# Tuning a nanobody against a Schistosoma putative smile protein

The target, a putative smile protein from Schistosoma: MVDYEIRLWCVVRPSHIKSYLLLGDIELTEKANIKLAKQYFEEALKLDPKNIQAKHNLCVALADEDKLEQSESCLLEAIAMEPKPQNHLLQHLEIIRGRLHSRGRHTYTKLKNVN

The starting nanobody, numbered sequentially along its chain: QVQLVESGGGLVQAGGSLRLSCAASGNISGKYRVGWYRQTPGSQRELVATIIYKGGSFAGNTNYVDSVKGRFTISGDNAKNTVYLQMSSLKPEDTAVYYCNLKKKLDDGSYYLSYWGQGTQVTVSS

Backbone model:
Amino acid sequence: MVDYEIRLWCVVRPSHIKSYLLLGDIELTEKANIKLAKQYFEEALKLDPKNIQAKHNLCVALADEDKLEQSESCLLEAIAMEPKPQNHLLQHLEIIRGRLHSRGRHTYTKLKNVN
Amino acid sequence: QVQLVESGGGLVQAGGSLRLSCAASGNISGKYRVGWYRQTPGSQRELVATIIYKGGSFAGNTNYVDSVKGRFTISGDNAKNTVYLQMSSLKPEDTAVYYCNLKKKLDDGSYYLSYWGQGTQVTVSS
Repeated sequence: MVDYEIRLWCVVRPSHIKSYLLLGDIELTEKANIKLAKQYFEEALKLDPKNIQAKHNLCVALADEDKLEQSESCLLEAIAMEPKPQNHLLQHLEIIRGRLHSRGRHTYTKLKNVN
Repeated sequence: QVQLVESGGGLVQAGGSLRLSCAASGNISGKYRVGWYRQTPGSQRELVATIIYKGGSFAGNTNYVDSVKGRFTISGDNAKNTVYLQMSSLKPEDTAVYYCNLKKKLDDGSYYLSYWGQGTQVTVSS
């Protein structure tokens, strides 16, 4: 009887990565809780450091926090995870670089020191 | 690429109204979510309202944060690819930079394309 939560924990462990990805998705797109979404994507990456979906979605969450330089670095890392980069990663990198360019018209000099 | 341009912000007295516009341009197809967010200095962006585009129109599926329910209305104009936020009964607490966001999941449902506008300032004076 008291074991209900223990049994649920045992059943859930094999799918923790998928659960973290789903929870992060909900927090990012439905609840706009970007901090919590990042935490869920980071937990997925702890379980599988090569998970491209978790990595990419973390990069999106960073951009949603306006951390554009960190998002760019994150996307470059995701692109480097596979021998042939996925097209949507390249497309997102272009989007982030466009945002950096627009912002840099007046403050660009500080951003170059991060790279 | 998708570009979002917000407009309609400004200074307004408490109790007043403003209408924000988010004009989307570029190649936009399929199902996507458009949201209005707001941010004050030192805080994270807060979701204000969302609307879903699907089946060729901005049809239904609106959502609002509790603090704006009954005062703000999100709507879309399909012909202009524009989403509006009608803000009524404005309070000083509504003072923020308002951002438009468009999110679209990829066909496999795994990744996002996420576009942001540059923001428009709304200031509500008492």

All structures and binding effects described here were computed, not measured.

## CDR3 against the target's helices

The first step, adding K103R to the binder, was predicted to weaken binding. In the CDR3 loop, Lys103 had rested against target Leu28 and formed a salt bridge with target Asp64. Arginine kept the charge, so its bulkier tip may have fitted poorly, but no reliable pose emerged. The starting design remained the parent, the best design so far.

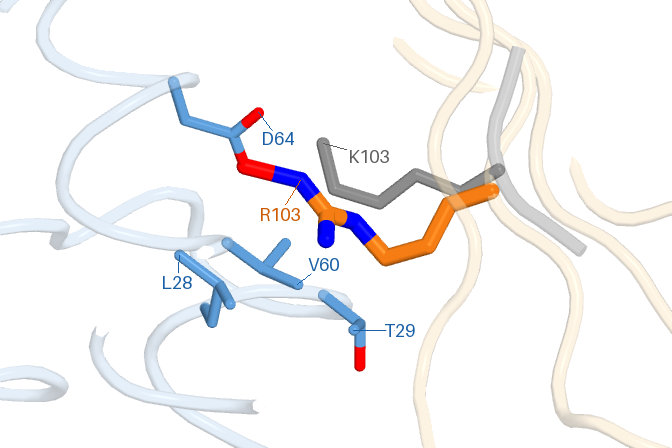
K103R near target Leu28 and Asp64, with the old side chain gray, the new one orange and target residues blue. Only one of the repeated predictions is pictured each time, with dashes for its possible hydrogen bonds; some don't hold up in repeat predictions, and the text doesn't count them.

Applied to the parent, S110E, Y111L and Y112G disfavored predicted binding and were dropped. Glu110 hydrogen-bonded to target His88, and Leu111 reached target Phe41. Glycine, however, gave up Tyr112's hydrogen bond to target Asp25 and most of its packing. The binder shifted, breaking the salt bridge from framework Arg45 to target Asp66.

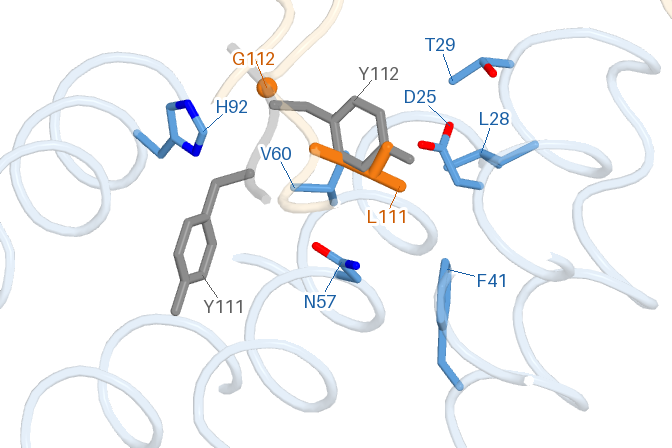
Y111L and Y112G near target Asp25, Phe41, Asn57 and His92.

With Y111N installed, the nanobody was predicted to be a superior binder and became the parent. Tyr111 had touched target Ile52, Gln53, His56 and His88; the smaller asparagine kept only Gln53 and His56. Binder Leu113 gained contact with target Ile95, suggesting that removing the ring let the loop settle differently.

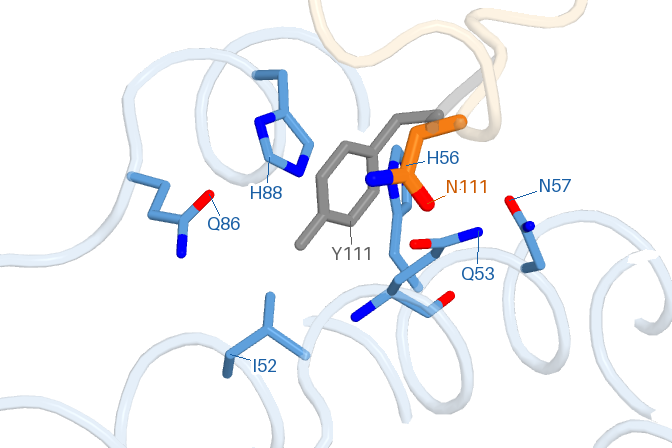
Y111N near target Ile52, Gln53, His56 and His88.

The computed consequence of Y112L with Y115F was greatly weakened binding, and neither was kept. Tyr112 had hydrogen-bonded to target Asp25, which leucine's side chain cannot do, while Tyr115 had lain against target Ile95. Phenylalanine preserved that ring, making Y112L the more drastic mutation, but the pose was uncertain and their effects inseparable.

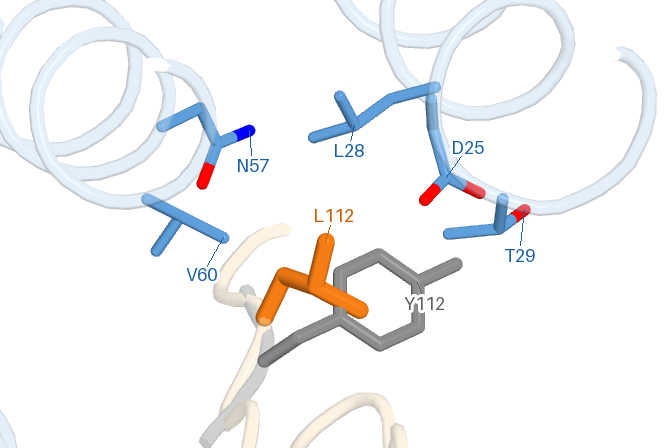
Y112L near target Asp25, Leu28 and Thr29.

## Along CDR3 and into CDR2

Adding D108G was expected to make binding weaker, so the parent stood. Neither residue at this CDR3 position touched the target consistently, and contacts did not explain the result. Glycine may have made the loop too flexible.

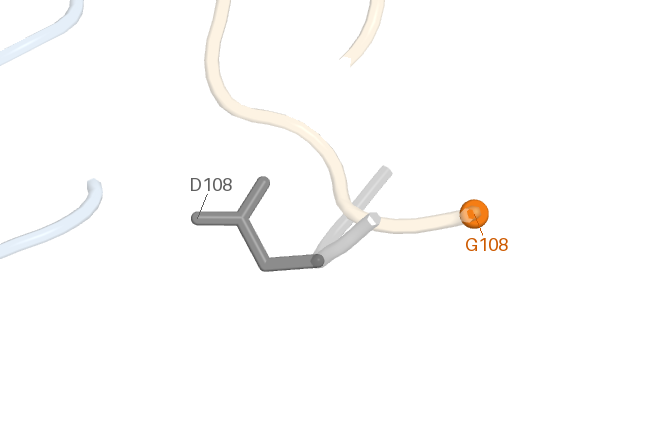
D108G, with the old binder laid onto the new pose and no target residue close enough to draw.

Applied together, N111Y and Y115Q strongly disfavored modelled binding and were discarded. One restored the bulky ring where Asn111 had met target Gln53 and His56; the other put a polar amide where Tyr115 had covered hydrophobic target Ile95. Either could have hurt, and the variant could not be placed reliably.

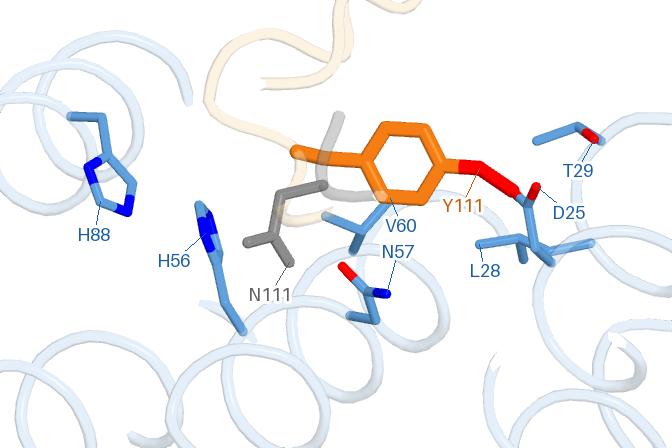
N111Y near target His56, Asn57 and His88.

With S110E alone, the nanobody was modelled as an inferior binder, and serine stayed. Ser110 had hydrogen-bonded to target Gln53 and, through its backbone, to target Asn57. Glu110 held only Gln53, and binder Tyr112 lost its backbone bond to target His92. New packing elsewhere apparently did not compensate.

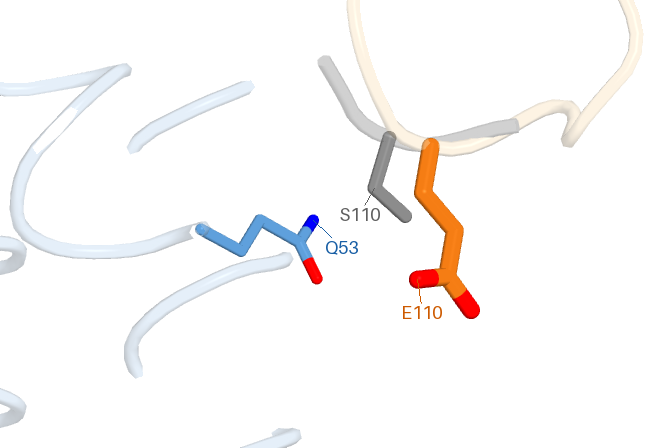
S110E beside target Gln53.

The predicted consequence of I52L, S110E and L113P was much weaker binding, leaving the parent unchanged. Binder Ile52, in CDR2, had made no steady contact, whereas Leu113 had lain against target Gln91, His92 and Ile95. Proline shortens that reach and constrains the backbone, but with three mutations and no dependable pose, the cause stayed open.

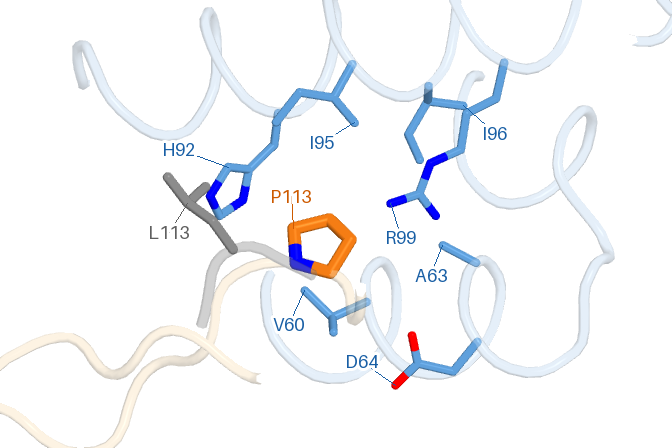
L113P near target His92, Ile95 and Ile96.

Adding L106F and S114T was also predicted to make binding far weaker, and both were dropped. Leu106 had touched target His88, and Ser114 had hydrogen-bonded to target Asp64. Threonine retains a hydroxyl, but its extra methyl, or the new phenyl ring, might have crowded the interface. No trustworthy pose was available to check.

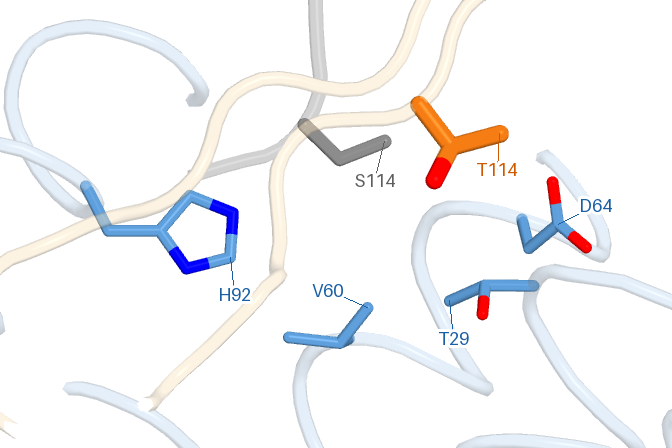
S114T near target Val60, Asp64 and His92.

## The CDR loops and framework together

With K31N and L113P installed, the nanobody was a superior binder in the model and became the parent. Position 31, in CDR1, made no steady contact before or after. Pro113 sat against target His92 and Ile96 in a shifted pose, where binder Arg33 and Tyr37 gained hydrogen bonds to the target backbone at Leu28 and Ala32. Binder Arg45 also moved away from target Arg99 and Arg103, plausibly easing repulsion. Neither mutation could be credited alone.

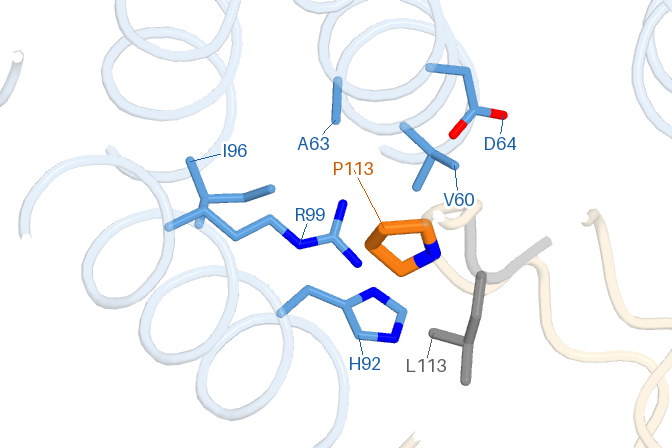
L113P near target His92, Ile96 and Arg99, with the old binder laid onto the new pose.

Applied to this new parent, S110E strongly disfavored predicted binding and was not retained. Ser110 no longer had a steady partner, and the variant had no reliable pose, so contacts offered no explanation.

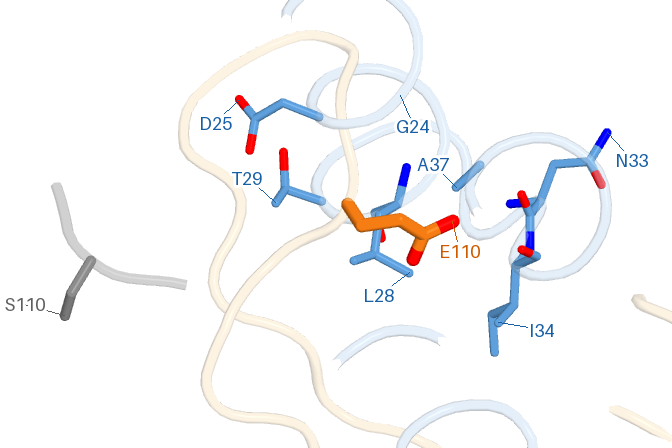
S110E near target Asp25, Leu28 and Thr29, with the variant laid onto the earlier design's pose.

The modelled consequence of K103R, N111L and Y112A was greatly weakened binding, and the parent stood. Arg103 preserved the salt bridge to target Asp64, and Leu111 reached target Phe41. Tyr112, however, had covered target His92 and Ile95, whereas alanine only grazed the surface. The pose moved, and the recently gained hydrogen bonds from binder Arg33 and Tyr37 disappeared.

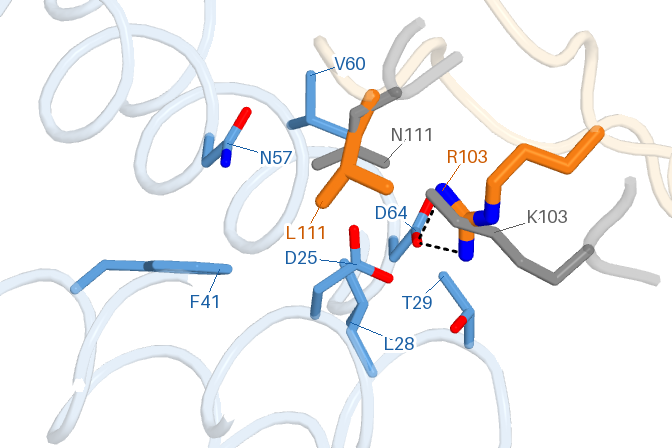
N111L and K103R near target Thr29, Phe41, Asn57 and Asp64.

Adding I52P, S110E and N111L was predicted to make binding tighter, and all three were carried forward. Leu111 traded asparagine's hydrogen bond to target Asn57 for packing against target Phe41, Asn57 and Val60, a largely hydrophobic patch suited to leucine. Glu110 met target His88, and binder Arg33 gained a bond to the backbone of target Thr29. Binder Ile52 had brushed target Glu30; proline made no steady contact. Since S110E alone had fared badly twice, its effect probably depended on its companions.

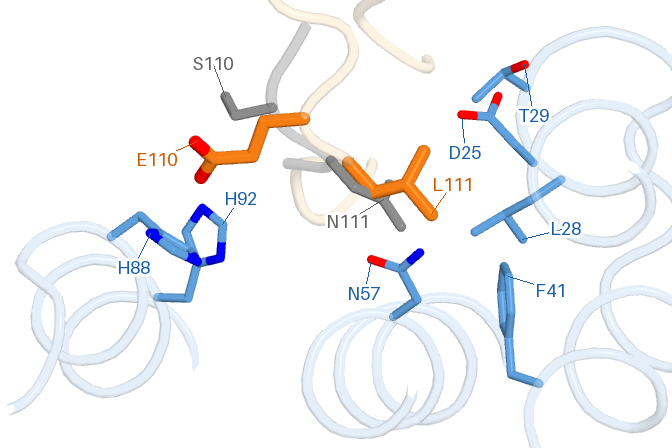
N111L and S110E near target Phe41, Asn57 and His88.

## The base and tip of CDR3

Applied to the parent, K105R and S114H strongly disfavored computed binding and were discarded. Lys105 had formed a salt bridge with target Glu30, while Ser114 had hydrogen-bonded to target Asp64 and Arg99. Arginine conserved the charge, so histidine's bulk in that network seemed the likelier problem, although no credible pose supported this inference.

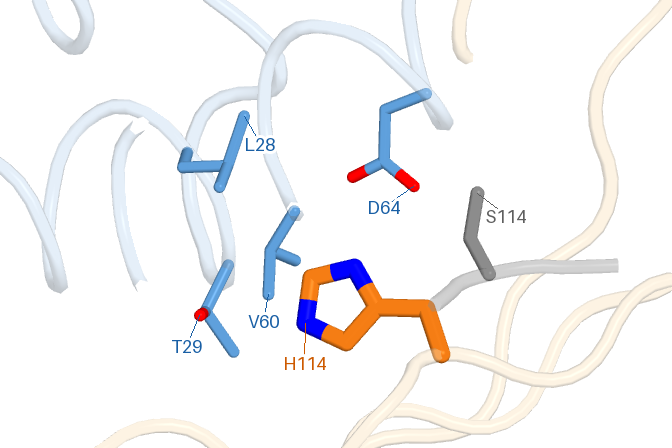
S114H near target Val60 and Asp64.

With E110T installed, the nanobody was expected to be a far inferior binder, so glutamate stayed. Threonine touched target His56 instead of His88. CDR3 gained contacts, including a salt bridge from Lys105 to target Asp25, but binder Arg33 and Tyr37 lost their bonds to target Leu28 and Ala32. Those distant anchors may have mattered more.

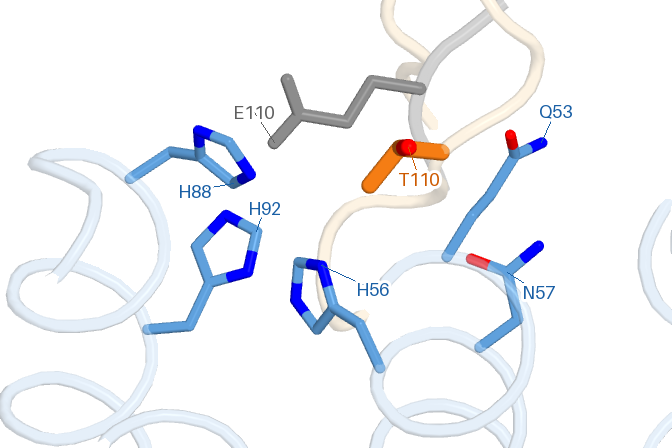
E110T near target Gln53, His56 and His88.

## The whole interface

The best design combined K31N, I52P, S110E, Y111L and L113P, and was predicted to bind far better than the start, with a confidently modelled interface.

Its sequence: QVQLVESGGGLVQAGGSLRLSCAASGNISGNYRVGWYRQTPGSQRELVATIPYKGGSFAGNTNYVDSVKGRFTISGDNAKNTVYLQMSSLKPEDTAVYYCNLKKKLDDGELYPSYWGQGTQVTVSS

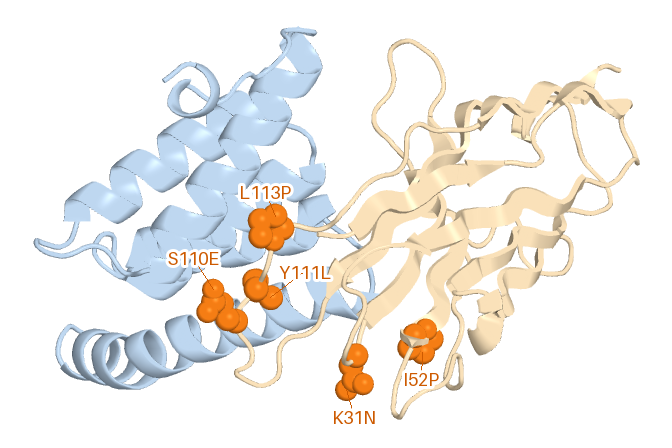
The final complex, with the target pale blue, the binder pale orange and side chains differing from the start as orange spheres.

The predictions favored a CDR3 with a hydrophobic center: Leu111 against target Phe41 and Val60, aromatic Tyr112 against target His92 and Ile95, and compact Pro113 against target Ile96. Around it, Lys103 and small, polar Ser114 engaged target Asp64, while Lys105 and framework Arg45 paired with target Glu30 and Asp66. Binder Arg33 and Tyr37 supplied hydrogen bonds to the target backbone.

The predictions disfavored glycine at binder position 108, arginine at 103, and every variant that shrank Tyr112 or enlarged Ser114, although those two were never mutated alone. Glutamate at 110 was favored over threonine in the final setting but lost to serine in earlier parents, so it belonged with the combination that included Pro52 and Leu111.